# Editing a nanobody against aminodeoxychorismate/anthranilate synthase component II

The target is aminodeoxychorismate/anthranilate synthase component II from Flavobacteriales: MQQILLIDNFDSFTYNVKHYLTSLGAQVQVVRNNVEILNLSDYDKIVLSPGPGLPADAGRMMSLIREIGGEIPVLGICLGMQAISVHLGGEIFNQENVKHGVQESVSCGDSELFRGLPNEIEVGLYHSWAVKEHSNYSVTARSASGAIMAIENTEQKLYGVQFHPESIMTPNGMEILENFLRLR

The starting nanobody, numbered sequentially rather than by an antibody scheme: QVQLQESGGGLVQAGGSLRLSCAASGTFSIIIAMGWYRQAPGKEREFVATIFRDGFTNYADSVKGRFTISRDNAKNTVYLQMNSLKPEDTAVYYCAVAVRLPSSKRRSKSYWGQGTQVTVSS

In silico complex, binder last:
Amino acid sequence: MQQILLIDNFDSFTYNVKHYLTSLGAQVQVVRNNVEILNLSDYDKIVLSPGPGLPADAGRMMSLIREIGGEIPVLGICLGMQAISVHLGGEIFNQENVKHGVQESVSCGDSELFRGLPNEIEVGLYHSWAVKEHSNYSVTARSASGAIMAIENTEQKLYGVQFHPESIMTPNGMEILENFLRLR
Amino acid sequence: QVQLQESGGGLVQAGGSLRLSCAASGTFSIIIAMGWYRQAPGKEREFVATIFRDGFTNYADSVKGRFTISRDNAKNTVYLQMNSLKPEDTAVYYCAVAVRLPSSKRRSKSYWGQGTQVTVSS
């Protein structure tokens, strides 16, 4: 039974993420982003929730990513993906044409997160910040407008999605979380 | 392949109550989750409440303690009991459902209702 640390960035959807993971057979401990994690070796994987604001303002999340040091898989959702991008040297920016609480089609690239899914999936979005391309991570999904929707660095075991797998707007969200739990 | 029939909206004074309902019918193997979203004029569609197959519920902070989501498994119907309504609750309310399709174990799809207007006057 996998032990999952779920970092809550004070987001209303954090417990939806926990529910999906628990339904997939994981044991999930939810910890706010401002709480010190004493025993990282107790966990098999880490999930970073959505949340308001910028990665630098999300409590201890950025230092936690550094402490993990690529030893166990990390999935960052929305704010969490942005944190992974920044950790890897990337940049985030405020979008001029903000996507407002909508469902969009996303083209899935070659990634274990998307194993067994259609080439295009519907996803829920509600953010104004986006990430830029960077040599330290691969882009594994994009919207029709070309916006980055997923990134990864498999050597450091870092995976990020800009959309919300915990939302009804993302019907394949459970499958994506299941694929994350199957990572080595 | 899934149809959603919403009802229960209308005009109500602040402090009043309304009950929305949404019945799902059509072709699916299981309903993963059912929920309610809302969209006020000039604003983004926002999450209101979700109920999962096992009965777990979650609510937006703005409606906690005032709204209750529930389901009737025999009718594949989700309800939203809205109490202590405020003018800021004025919006079109959309029922949403996530289902697994019968022909694929790893495929899911979401469906949306047509929307039901809720207007709360001061």

Every structure and binding outcome here comes from computation, not experiment.

1. The variant with K to R at binder position 109 is compared with the starting design, and its predicted binding is about equivalent. Either cation only grazes target P171, so the swap changes little at the interface. The start remains the running best.

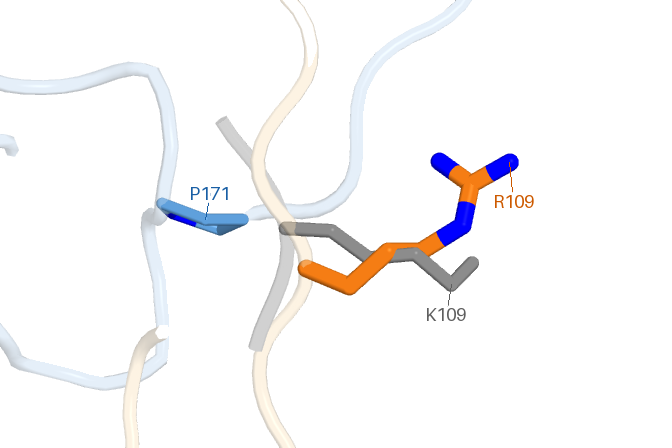
K to R at position 109 near target P171, with the old side chain gray, the new one orange and target residues blue. Here and below, any dashes link polar atoms that lie close in one sampled model; the discussion ignores those that don't recur across predictions.

2. With N to S at position 58 and R to H at 107, predicted affinity is gained, and both edits carry forward. In CDR2, the smaller serine keeps a hydrogen bond to target N16 but gives up packing there and a bond to the S12 backbone. In CDR3, histidine rests on target P118 as arginine does. These contacts don't explain the gain.

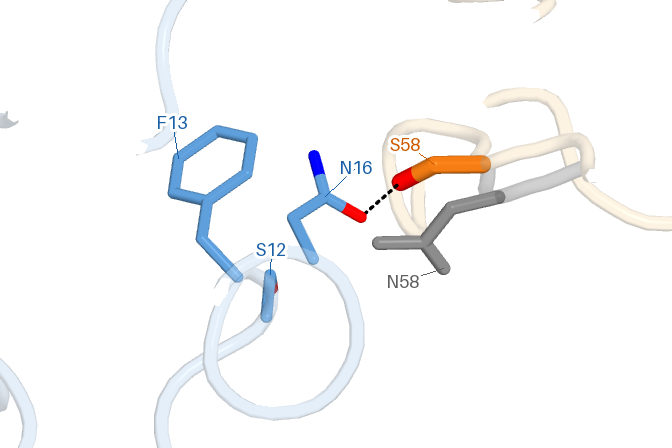
N to S at position 58, with target S12, F13 and N16.

3. The design with S to T at position 58 and A to Q at 98 is expected to bind less strongly than the running best. Threonine adds packing on target Y15 and N16, and glutamine hydrogen-bonds to target Y20 and the P171 backbone. Losses elsewhere may outweigh this, including binder Y37's packing on target M169 and binder R100's salt bridge to target E175. Neither edit is kept.

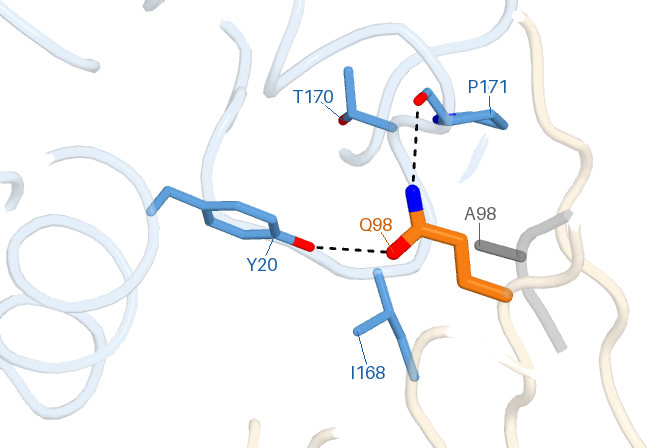
A to Q at position 98, with target Y20, I168, T170 and P171.

4. Changing A to V at position 98 and H back to R at 107 gives a design modelled to bind worse, so it is dropped. Valine packs against target I168 and P171, which alanine only brushes, while residue 107 stays on target P118. The extra hydrophobic contact brings no net benefit, though either edit could be responsible.

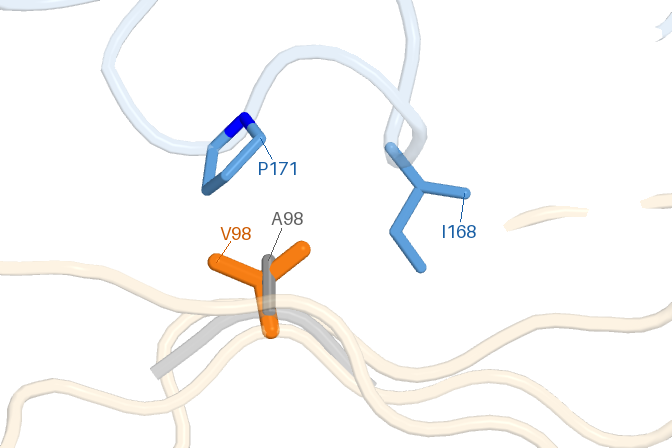
A to V at position 98, with target I168 and P171.

5. With D to N at position 54, predicted binding appears enhanced, making this the running best. Aspartate hydrogen-bonds to target H19, whereas asparagine only skims H19 and S23. Losing a bond is no obvious route to improvement, so the contacts leave this result unexplained.

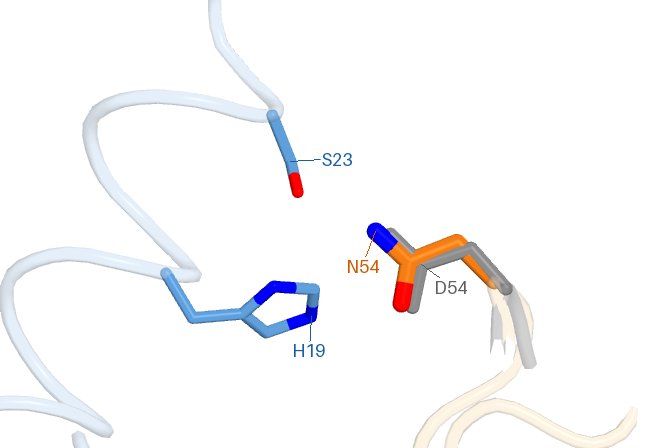
D to N at position 54, with target H19 and S23.

6. For A to V at position 33 and A to T at 98, the computation gives much weaker binding, and both alanines stay. Valine maintains the packing on target I168, but threonine makes only glancing contact with Y20, I168 and P171. Binder E44 also loses its hydrogen bond to target H100. Both new side chains are beta-branched, perhaps an awkward shape beside target I168.

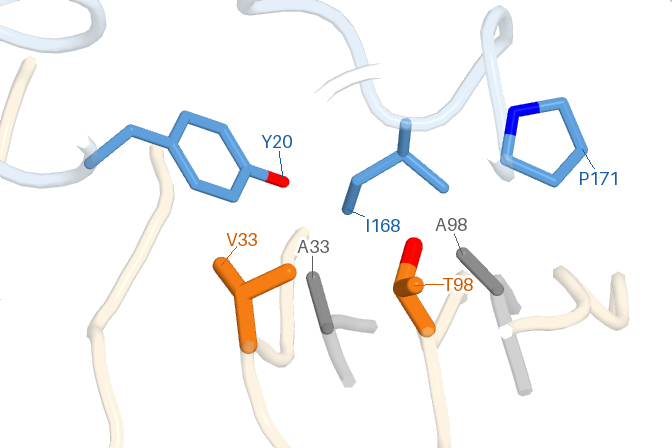
A to T at position 98 and A to V at 33, with target Y20, I168 and P171.

7. Set against the running best, the design with G to P at position 35 and N to Q at 54 is predicted to bind far worse and is discarded. The nanobody shifts: residue 35 moves from target I168 to S23, and residue 54 from target H19 and S23 to P171 and M174. Binder Y37 lets go of target S167 and M169. Proline may impose a backbone restriction that the earlier arrangement cannot accommodate.

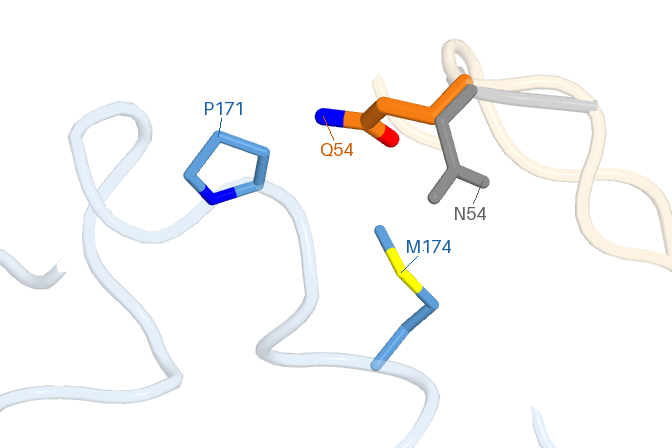
N to Q at position 54, with target P171 and M174 and the old binder overlaid on the new pose.

8. As a result of V to M at position 97 and S to Q at 110, much predicted affinity is lost, so neither edit survives. In the running best, valine lightly contacts target I168, while serine lies against target P171 and hydrogen-bonds to Q103 and E122. Longer side chains may not fit, but the variant cannot be placed reliably enough to tell.

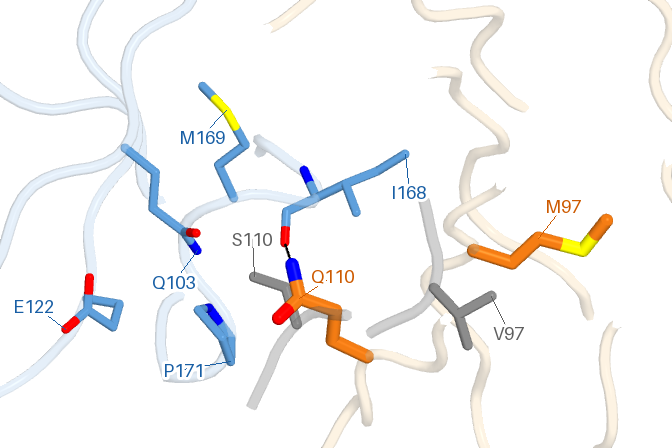
S to Q at position 110 and V to M at 97, with target Q103, E122, I168, M169 and P171.

9. The design with F to M at position 56, A to Q at 98 and S to A at 108 is expected to bind more strongly and becomes the running best. Flexible methionine keeps target H19 and also reaches T22. Glutamine's amide bridges target Y20 and the P171 backbone. Alanine gives up serine's packing on target P171 and N172 but bonds to E175 through its backbone. The glutamine bridge and the loss of binder R100's salt bridge occur both here and in design 3, so neither settles the outcome alone.

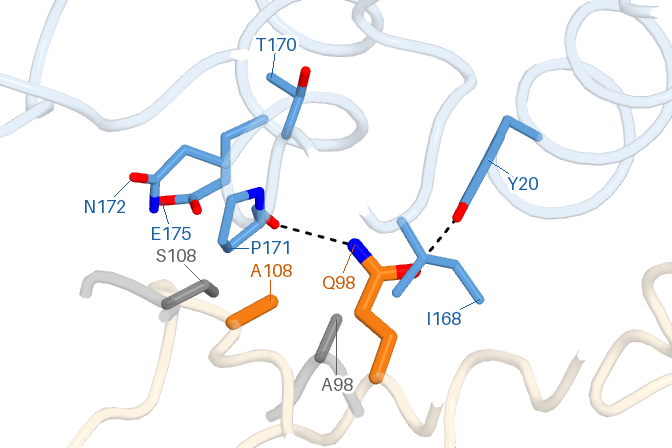
A to Q at position 98 and S to A at 108, with target Y20, P171, N172 and E175.

10. The variant with N to M at position 54, Y to I at 59 and S to D at 110 is modelled to bind far worse and is set aside. It has no dependable placement. Of the replaced residues, only serine is closely engaged, bonding to the target I168 backbone and packing on P171. Burying a carboxylate there could be costly.

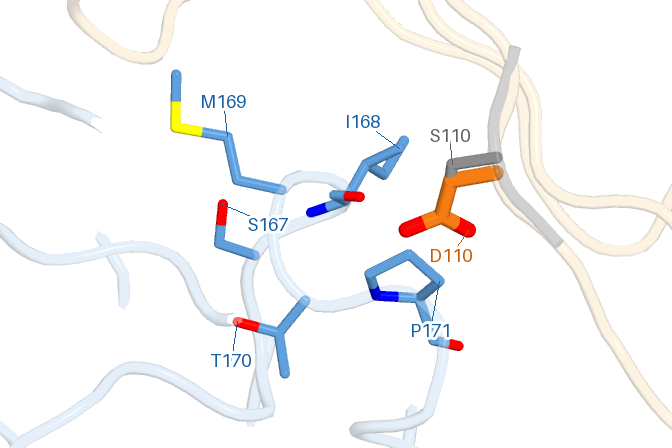
S to D at position 110, overlaid on the earlier pose, with target S167 through P171.

11. In the presence of N to E at position 54 and K to S at 109, modelled binding improves, and both edits join the running best. Glutamate packs on and hydrogen-bonds to target S23, which asparagine scarcely reaches. Residue 109 remains marginal beside target P171. Since the shorter aspartate is also acidic, reach may matter more than charge at 54, although this design doesn't separate the two edits.

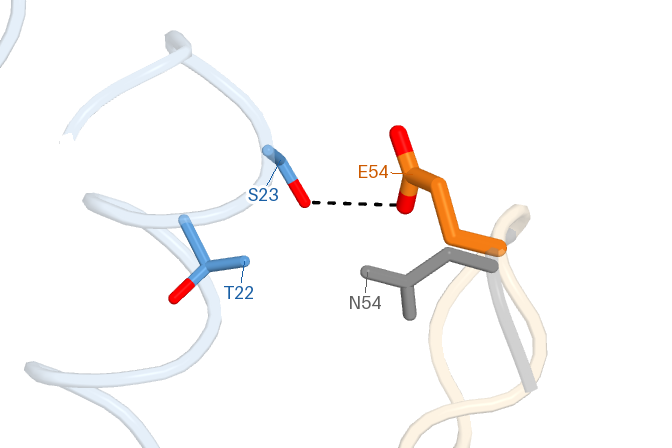
N to E at position 54, with target T22 and S23.

12. Computed binding for F to D at position 52 and M to Y at 56 is much weaker, so the running best stands. Phenylalanine spreads across target N16, H19 and Y20 on a helix face, while aspartate hardly meets H19. The nanobody shifts, with the new tyrosine on target Y15 instead of H19 and T22. Losing the broad ring at 52 is a plausible cause.

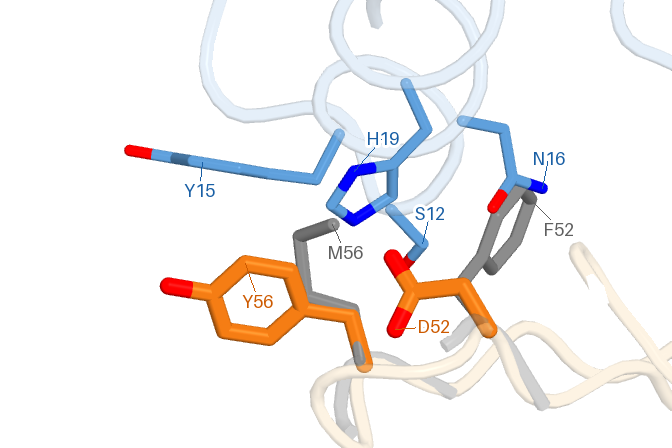
M to Y at position 56 and F to D at 52, with target Y15, N16 and H19 and the old binder overlaid on the new pose.

13. Compared with the running best, S to R at position 109 is predicted to bind far worse, and serine stays. Both residues merely graze target P171, but binder R106 loses its packing on target E175, and binder A108 its backbone bond to it. Arginine is tolerated in design 1, so its cost may depend on the surrounding, now edited, CDR3 loop, or lysine may be similarly unfavorable.

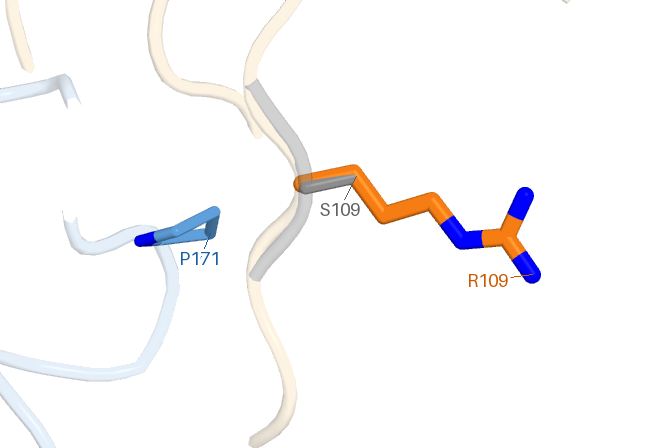
S to R at position 109, with target P171.

14. With G to L at position 35, S to H at 109 and S to T at 110, predicted affinity falls sharply, and the edits are dropped. The nanobody docks differently, and none of the new residues holds a consistent contact. The originals sit by target I168 and P171, where there may be little room for added bulk.

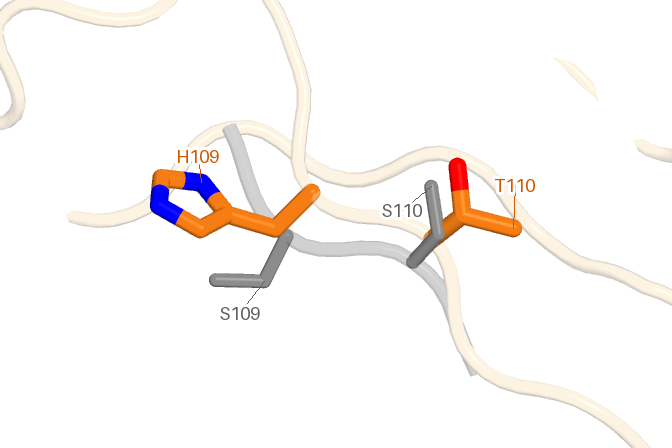
S to T at position 110 and S to H at 109, with the old binder overlaid on the new pose and no target residue close enough to draw.

15. The design with F to V at position 52 and A to L at 108 is expected to bind much less strongly and is not kept. Valine retains target N16 but loses H19 and Y20. The pose shifts, and leucine lands on target Y20 and M174, without alanine's backbone bond to E175. As in design 12, the missing ring is a suspect, though not tested alone.

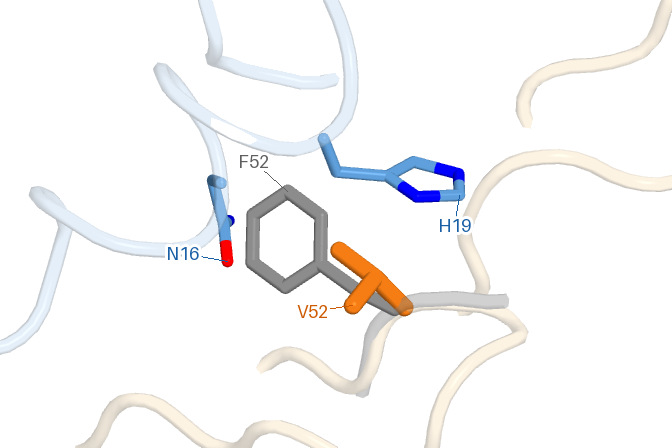
F to V at position 52, with target N16 and H19 and the old binder overlaid on the new pose.

16. The variant with G to D at position 35 and R to F at 106 is modelled to bind far worse and is rejected. No trustworthy pose emerges. Despite lying near target R182, arginine forms a salt bridge with target E178 and hydrogen bonds to N179 and the R115 and E175 backbones. Phenylalanine's ring can supply none of these, and aspartate would put a charge beside hydrophobic target I168.

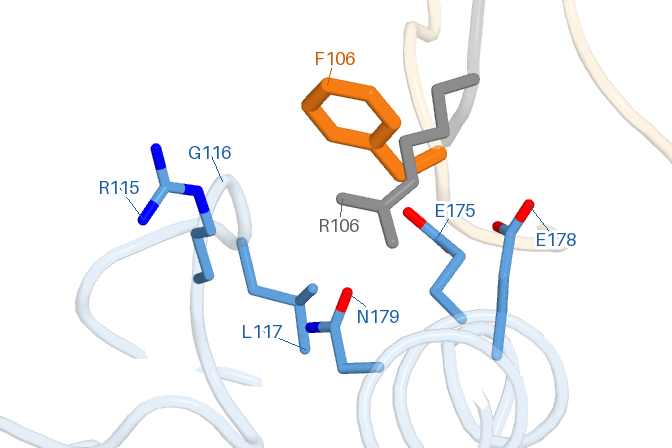
R to F at position 106, overlaid on the earlier pose, with target R115, E175, E178 and N179.

17. With A to W at position 33, E to D at 54 and A to S at 108, predicted binding is greatly diminished, leaving the running best unchanged. The placement is too uncertain to read new contacts. Tryptophan may crowd target Y20 and I168, which alanine just touches, and aspartate may fall short of target S23.

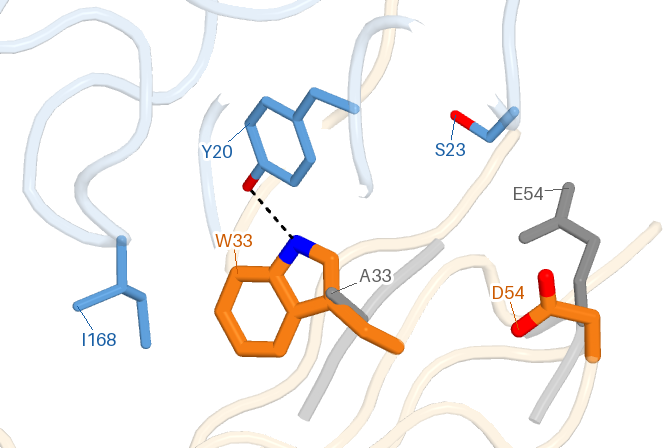
A to W at position 33 and E to D at 54, with target Y20, S23 and I168.

18. For I to M at position 32, A to M at 33 and Y to H at 59, computed binding is much weaker, and none is retained. The CDR1 methionines add packing on target M174, Y20 and I168, while histidine makes no lasting contact. Binder F52 and E54, however, lose their packing on target N16 and S23, respectively, suggesting that a bulkier CDR1 levers CDR2 off the helix.

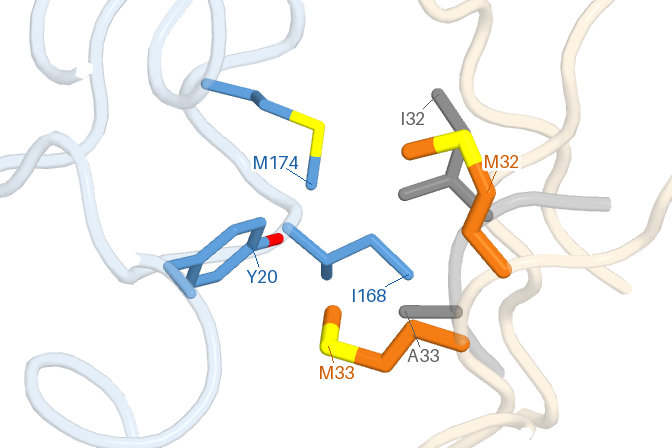
A to M at position 33 and I to M at 32, with target Y20, I168 and M174.

The best overall is design 11, which has a confidently modelled interface and is predicted to bind far better than the start. It carries E54, M56, S58, Q98, H107, A108 and S109: QVQLQESGGGLVQAGGSLRLSCAASGTFSIIIAMGWYRQAPGKEREFVATIFREGMTSYADSVKGRFTISRDNAKNTVYLQMNSLKPEDTAVYYCAVQVRLPSSKRHASSYWGQGTQVTVSS

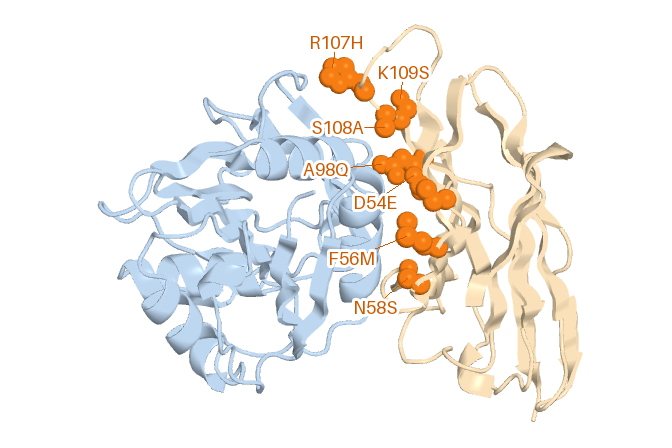
The final complex, with the target pale blue, the binder pale orange and side chains that differ from the start as orange spheres.

Along the target helix from Y15 to S23, the predictions favor a CDR2 with an aromatic F52, a long polar E54, a flexible M56 and a small hydrogen-bonding S58. Binder Q98 links that helix to target P171. The target loop from S167 to P171 takes packing from binder Y37, R45 and W112 and a backbone bond from binder S110. Around target E175 and E178, the models favor a cationic R106 on the binder, supported by hydrogen bonds from H107 and the A108 backbone.

The predictions argue against bulk at binder positions 33, 35 and 108 to 110, beta-branching at 98, and removing the ring at 52 or the arginine at 106. Most of these preferences come from combined edits and remain inferences, since only positions 54 and 109 are edited alone.